# A minibinder for the nucleotidase CysQ

The binder covers a patch of CysQ, a 3'(2'),5'-bisphosphate nucleotidase from Hyphomicrobiales, where a helix displays an exposed phenylalanine near several lysines and arginines. All structures and effects described here come from computational prediction and may differ from real binding.

Target: MTQDKPLAVVPEPRQDVRELVRAAAIEAGALAMKWFRNGERTHARVWTKGKSSPVTAADVEVDKFLRGRLAIAGEDFGWLSEETVDSPERLQRRFVFVVDPIDGTRAFVEGDPRWCVSIALVDDGVPSIAVVHAPALRMTHEAVANGEALLNGQPVRVSQASSLVKARVAAPRFLLDALTAADTQIRPVAKIPSLAHRFCRLADGSLDAALASANANDWDIAAAHLIVERAGGKLSDLDGTAPRYNQASTTHGRLFAAPAEGFVCMLSEVRRALGLPDNELTATEPVPSNRESAPP

Starting binder, 75 residues: MSFGFDPDNLEEQEKFIAKIVKNFAKTGSLSEEELEFLKKVLEDEDDDEILEALMKASHKHFDPEQFKKFVAKIV

Predicted structure:
């Protein structure tokens, strides 16, 4: 058994839907920019959703815009969005739009430009169109099934990293400190608040690896996952299992992304550094160059 | 509330974190309540203040070997 297989192959998506998703993401970004204040707190009304998650008037308005805009694709498409109350209707649909109107809402509120609009079309559980648009950074990452990953229209690929030694790693601070305490010799990168954008920076070679805490949702990762794959990377949980989308549960465990050629080795190093036992995927990958690679 | 305090009160959270870290430094053990709390803290990437409190307490009270053991239990 192998846990490092890429996303399942899906048919080439319709060109009109591809163009619709790209246009919708760019237009949604322009709409969100009406509230965003670079370096300053947004003047959008802010409140708390659930326990502690911020949401703004911009999130709601962008969600409403995207739902109406993407409806042009047809009535057979399902809908899954952070800002829309979920329903089981989408489980009956082959094609589902998976949307985060503003990924990185806390960054958006505080004037940090590292937020994005994230749109995926999921075909039977597997992303087939992806656009991650960070308008305040002027960065648009995109991919389609069987195509190249693009940044602002130009092909991009993951780095050639194959171990954690000197790897540029973006992750939540506690995980970076844990990797450093295990003497992995990483080069920690400050947390990128938007998870979709964080994984896109792995895809474009700006990072050598990225990790995420548990409880990311489909809308945080579905688009970026396709972009990572089309850039020559892999994304999985810490057991090496790739996420599937549009399931009854939308939440995922801890996540790891890295270049495909070094993926199993780097995942083994991460697992060892965090004190996780070897599994079938990682048991055969020695870690010869890491001074603190031995488990405690 | 399973933690015995207001989980949205930062000062109470910081006190509980300091207690957990001090007790772990002495005993090497975490209760189920302590483990549940720490795992929830680690899931919230956006709560920089509570994560900073955890890191500060950890660096203050653990030597490197204690920190590795702590990480292995909570991650």
């Amino acid at each position: 058994m192998t846990q490092d297989k890429p996303l399942a192959v899906v048919p080439e998506p319709r060109q009109d839907v591809r163009e619709l998703v790209r246009a919708a993401a760019i237009e949604a970004g322009a709409l969100a920019m009406k509230w965003f204040r670079n370096g300053e707190r947004t003047h959008a009304r802010v409140w708390t959703k659930g326990k502690s998650s911020p949401v703004t008037a911009a999130d709601v308005e962008v969600d409403k815009f995207l739902r109406g805009r993407l409806a042009i694709a047809g009535e057979d498409f399902g809908w899954l969005s952070e800002e829309t109350v979920d329903s089981p209707e989408r489980l009956q649909r082959r094609f589902v739009f998976v949307v985060d109107p503003i990924d990185g809402t806390r960054a958006f509120v505080e004037g940090d430009p590292r937020w994005c609009v994230s749109i995926a079309l999921v075909d039977d559980g597997v992303p087939s169109i992806a656009v991650v648009h960070a308008p305040a950074l002027r960065m648009t990452h995109e991919a389609v099934a069987n195509g190249e990953a693009l940044l602002n229209g130009q092909p991009v690929r993951v780095s050639q990293a194959s171990s954690l030694v000197k790897a540029r790693v973006a992750a939540p601070r506690f995980l970076l400190d844990a990797l450093t305490a295990a003497d992995t010799q990483i080069r920690p990168v400050a947390k990128i608040p938007s998870l979709a954008h964080r994984f896109c920076r792995l895809a474009d070679g700006s990072l050598d690896a990225a990790l995420a805490s548990a409880n990311a949702n489909d809308w945080d990762i579905a688009a970026a996952h396709l972009i990572v794959e089309r850039a020559g990377g892999k994304l999985s949980d810490l057991d090496g299992t790739a996420p599937r989308y549009n399931q009854a549960s939308t939440t995922h465990g801890r996540l790891f992304a890295a270049p495909a050629e070094g993926f199993v080795c780097m995942l083994s190093e991460v697992r060892r550094a965090l004190g996780l036992p070897d599994n079938e995927l990682t048991a055969t990958e020695p870690v010869p160059s890491n001074r603190e690679s031995a488990p405690p | 509330m399973s933690f015995g305090f207001d989980p949205d009160n930062l000062e109470e959270q910081e006190k509980f974190i300091a207690k957990i870290v001090k007790n772990f430094a002495k005993t090497g053990s975490l209760s189920e309540e302590e483990l549940e709390f720490l795992k929830k803290v680690l899931e919230d990437e956006d709560d920089d203040e509570i994560l900073e409190a955890l890191m500060k307490a950890s660096h203050k009270h653990f030597d490197p070997e204690q920190f590795k053991k702590f990480v292995a239990k909570i991650v």

Initially, the binder's second, third and fourth helices surround target Phe174, while an acidic binder loop faces target Arg106, Lys191 and Arg198. Each candidate mutates the running best and is compared with it.

## The third helix and its neighbors

The first candidate combines L51I and H61Y and is predicted to stabilize the complex greatly. Binder Leu51 has no steady target contact, whereas isoleucine packs against target Arg173 and Phe174. Neither histidine nor tyrosine at binder position 61 makes a lasting contact. The new packing is the likelier explanation, although the mutations are not tested separately. Both enter the running best.

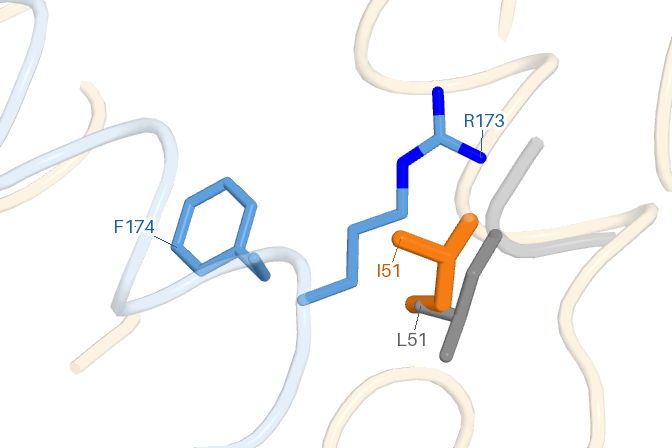
L51I beside target Arg173 and Phe174, with the old side chain gray, the new one orange and target residues blue. Throughout, dashed lines are the polar contacts of just the one model drawn; the text follows the consensus of the predictions, so the two can differ.

I51M is expected to hurt. Methionine still reaches target Phe174 but loses Arg173. Isoleucine, branched close to the backbone, may fill this space better than either leucine or flexible methionine, and it stays.

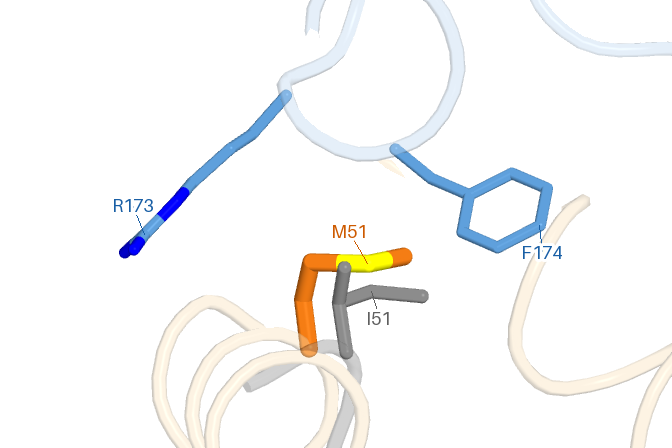
I51M with target Arg173 and Phe174.

Pairing E52D with M55A is predicted to be damaging. Binder position 52 trades packing against target Arg173 for a salt bridge with it. Meanwhile Met55, which rests on target Phe174 and Asp177, becomes an alanine that only grazes Asp177. The salt bridge may be too little compensation for uncovering the ring, and the pair is dropped.

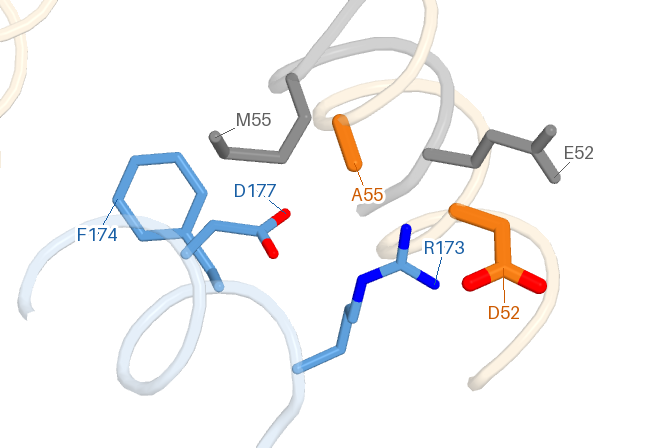
E52D and M55A near target Arg173, Phe174 and Asp177.

M55K with V71I is predicted to destabilize the complex severely and is discarded. Both original binder residues touch target Phe174, and Val71 also fits against target Ala178 and Leu274. The candidate cannot be placed reliably on the target, so its contacts are unknown. A charge beside the ring or crowding by isoleucine could be responsible.

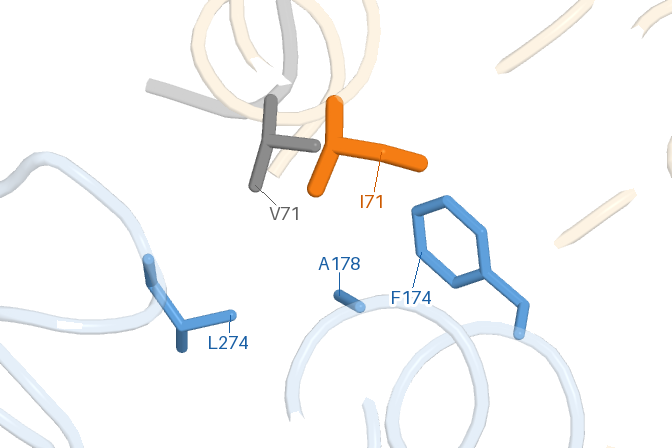
V71I with target Phe174, Ala178 and Leu274.

## The fourth helix and C-terminus

V75A is expected to hurt badly. The binder's terminal valine packs against target Arg254 and forms a backbone hydrogen bond with it. Alanine loses both interactions and touches target Leu274 instead, while binder Lys40 comes close to the like-charged target Lys51. Valine is retained; its bulk may position the terminal backbone.

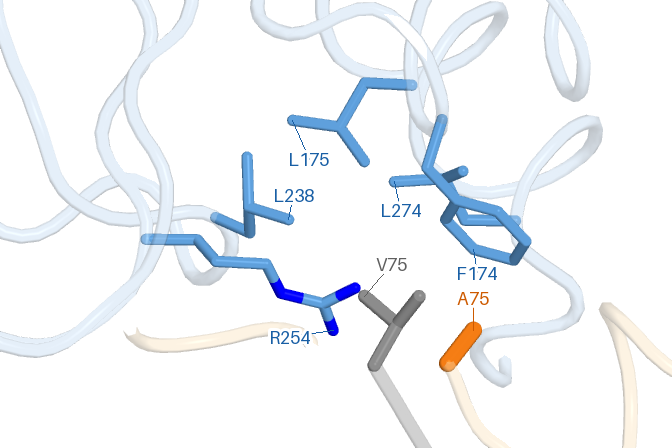
V75A among target Phe174, Leu175, Arg254 and Leu274.

F67Y is predicted to be advantageous. Binder Phe67 lies against target Phe174, Ala178 and Ala181. Tyrosine gives up Ala178 but keeps the others, and both packs against and hydrogen-bonds to target Asp177. Binder Val75 also gains target Leu175. A ring bearing a hydroxyl seems well suited to this boundary between nonpolar and acidic surface, and Tyr67 joins the running best.

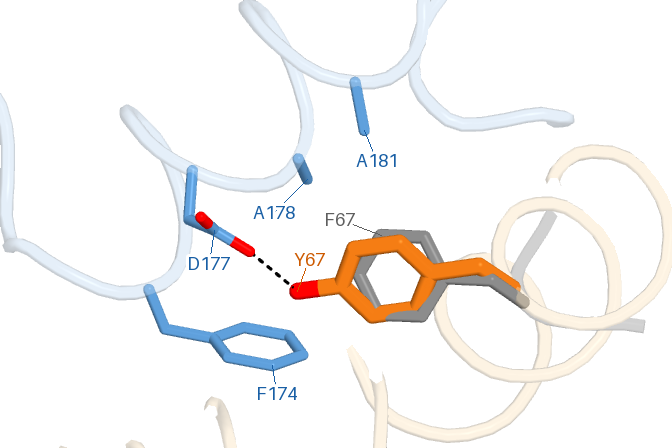
F67Y with target Phe174, Asp177, Ala178 and Ala181.

Together, K68H and V75N are predicted to destabilize the complex. Binder Lys68 packs on target Gly275, which histidine merely brushes. Asn75 hydrogen-bonds to target Arg254 and the Leu274 backbone but gives up valine's contacts with Phe174 and Leu175. Binder Ile74 also leaves Phe174. The polar bonds apparently fail to repay the lost packing, and neither mutation is kept.

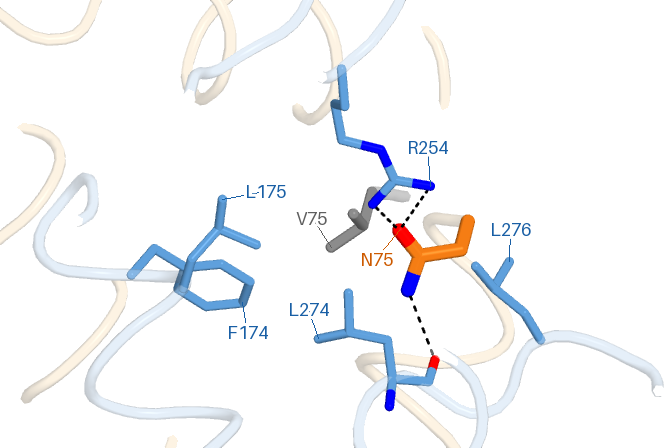
V75N near target Phe174, Leu175, Arg254 and Leu274.

## Around the exposed phenylalanine

The next candidate, I51H with L54R, is predicted to be highly damaging and is set aside. In the running best, binder Ile51 lightly touches target Arg173 and Phe174, and Leu54 packs on Phe174. No dependable binding arrangement emerges after mutation. Plausibly, polar side chains cover the ring poorly, and arginine adds positive charge near target Arg173.

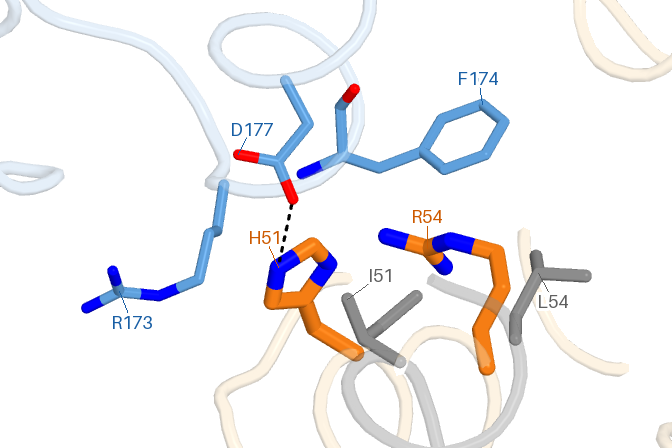
I51H and L54R beside target Arg173, Phe174 and Asp177.

D48P with I74T is expected to hurt. Binder Asp48 makes a salt bridge and a backbone hydrogen bond with target Arg173, and proline retains neither. Threonine scarcely reaches target Phe174, where Ile74 packs. Binder Phe70 gains contact with the ring, but Met55 and Val75 lose it. Either mutation could explain the result, and the running best stands.

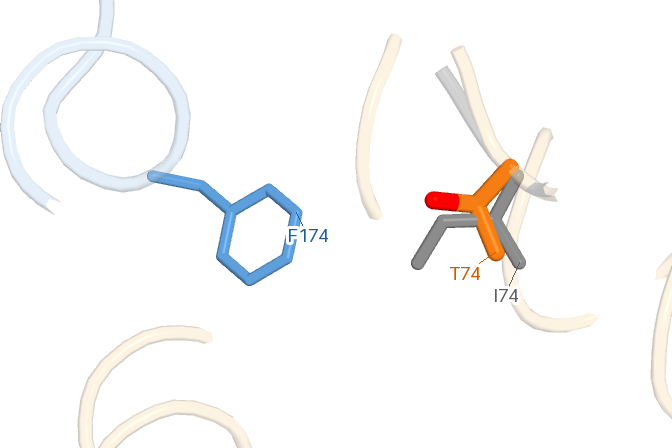
I74T next to target Phe174.

## The acidic loop and flanking helices

Combining D44L and Y67F is predicted to destabilize the complex sharply, so both are rejected. The mutations remove the groups that hydrogen-bond binder Asp44 to target Ser52 and binder Tyr67 to target Asp177, and the binder's placement becomes uncertain. Because earlier designs accommodate Phe67, suspicion falls more on the loop mutation.

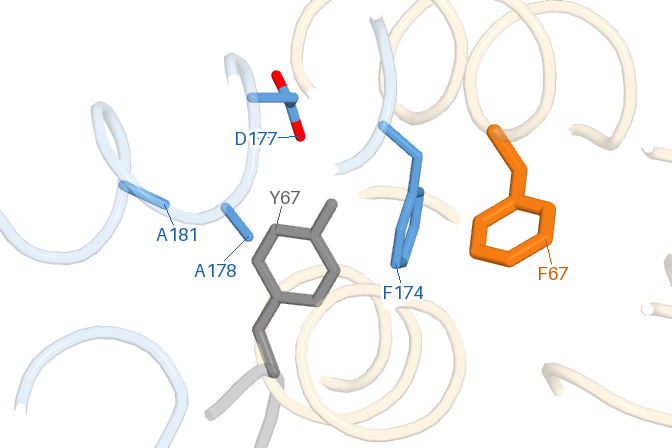
Y67F, overlaid on the earlier design's pose, with target Phe174, Asp177, Ala178 and Ala181.

E45K with A72S is predicted to be damaging. Binder Glu45 forms a salt bridge with target Arg198, hydrogen-bonds to Ser213 and Lys191, and packs on Pro172. Lysine exchanges this network for a salt bridge with target Asp220. Binder Ser72 keeps alanine's contact with target Gly275 but loses a backbone hydrogen bond to Leu274. The charge reversal is the more probable cause, and the candidate is dropped.

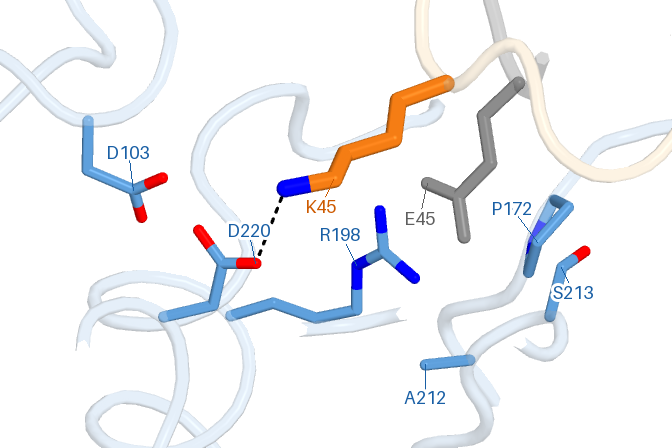
E45K near target Pro172, Arg198, Ser213 and Asp220.

M55I with K68F is expected to help, and this candidate becomes the running best. Binder Ile55 touches the same target residues as methionine: Arg173, Phe174 and Asp177. Phe68, like lysine, rests on target Gly275. Binder Asp46 gains a backbone hydrogen bond to target Arg106 but loses its salt bridge with Lys191. These contacts do not clearly explain the gain, though less flexible side chains may cost less to fix in place.

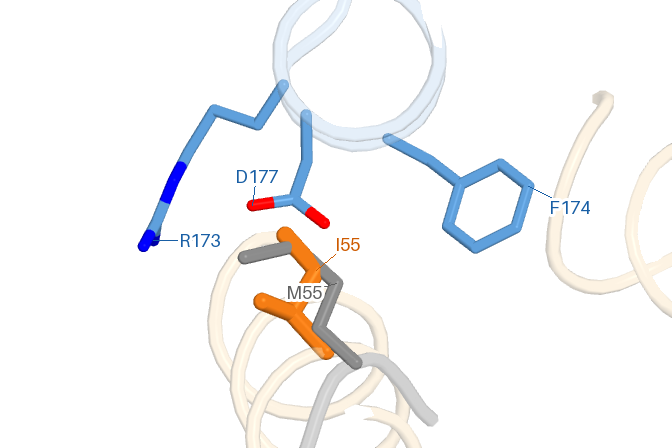
M55I against target Arg173, Phe174 and Asp177.

For H59N with I74V, the prediction is a destabilized complex. Binder His59 hydrogen-bonds to target Asp177, whereas asparagine finds no steady partner. Val74 still touches target Phe174 and adds a backbone hydrogen bond to Arg254, but binder Val75 slips off target Phe174 and Leu175. Either loss may matter, so His59 and Ile74 remain.

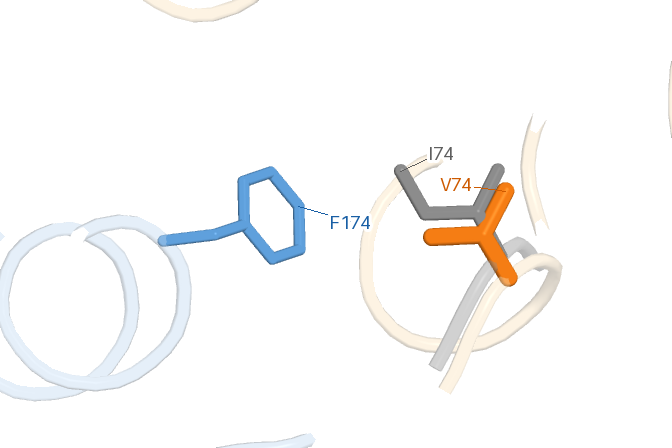
I74V beside target Phe174.

P7W with D44L is expected to hurt greatly and is not adopted. Tryptophan packs on target Lys51, which binder Pro7 only skims, while Leu44 forfeits aspartate's hydrogen bond to target Ser52. The binder shifts, and its Glu45 loses contacts with target Pro172 and Lys191. Both candidates containing D44L fare very poorly, suggesting that Asp44 helps seat the loop, though neither isolates it.

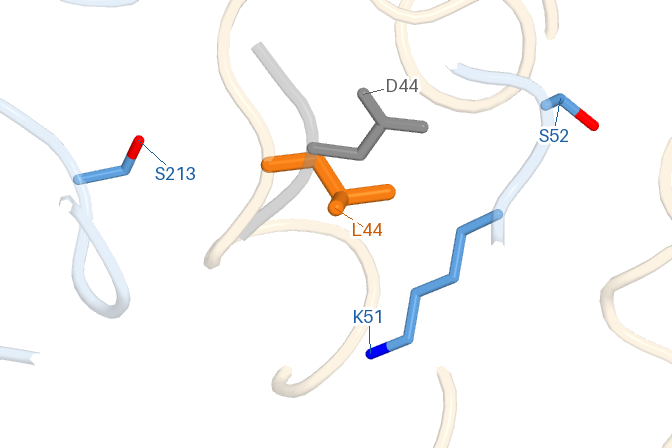
D44L near target Lys51, Ser52 and Ser213.

E45R with A72S is predicted to be damaging. Arginine makes no sustained target contact in place of the binder's Glu45 network, while Ser72 preserves packing on target Gly275. Repulsion from target Arg198 and Lys191 is a reasonable inference, although A72S accompanies both charge reversals and could contribute. The running best is unchanged.

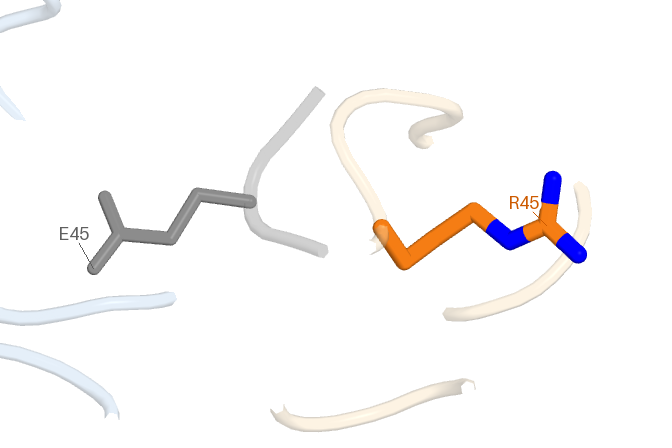
E45R, with the old binder overlaid on the new pose and no target residue near enough to draw.

L42Q with L54Q is predicted to destabilize the complex strongly and is discarded. Both binder leucines pack on target Phe174. Gln42 keeps that contact but loses a backbone hydrogen bond to target Ser213, and Gln54 disengages. Binder Asp44 and Glu45 also lose hydrogen bonds to target Ser52 and Ser213, respectively, despite new bonds nearby. The leucines probably both cover the ring and support the loop.

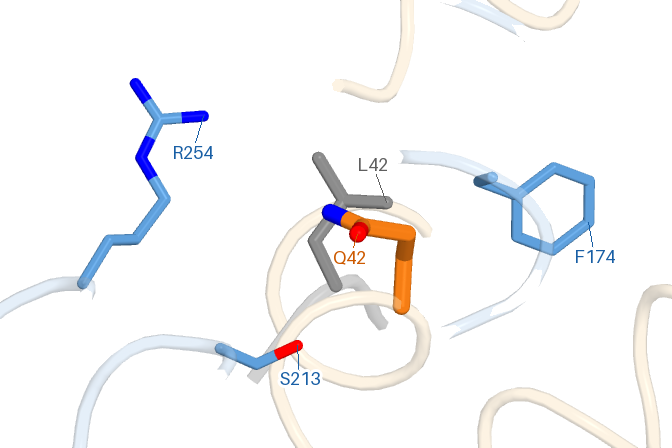
L42Q with target Phe174, Ser213 and Arg254.

## The whole interface

The best design carries L51I, M55I, H61Y, F67Y and K68F. It is predicted to form a far more stable complex than the starting binder, with a confidently modelled interface.

Final binder: MSFGFDPDNLEEQEKFIAKIVKNFAKTGSLSEEELEFLKKVLEDEDDDEIIEALIKASHKYFDPEQYFKFVAKIV

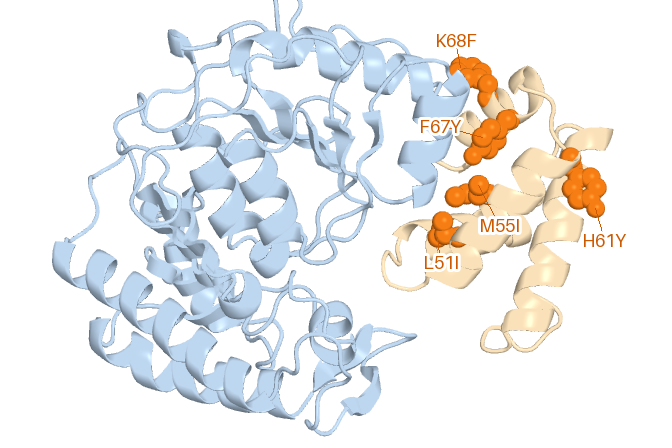
The final complex, with the target pale blue, the binder pale orange and side chains that differ from the start as orange spheres.

The predictions favor a nonpolar enclosure around target Phe174, built from binder Leu42, Ile51, Leu54, Ile55, Val71, Ile74 and Val75. At its edge, binder Tyr67 and His59 supply hydrogen bonds to target Asp177. Phe68 is compatible with the surface at target Gly275, though its own contribution is unresolved.

They also favor an acidic binder loop, with Glu45 engaging target Arg198 and Ser213, Asp44 bonding to target Ser52, and Asp46 and Asp48 meeting nearby basic residues. The changes they discourage are smaller or polar replacements for the aliphatic residues around the ring, positive charge at binder position 45 and leucine at 44. Several of these preferences rest on paired mutations; those for Ile51, Tyr67 and Val75 have support from single ones.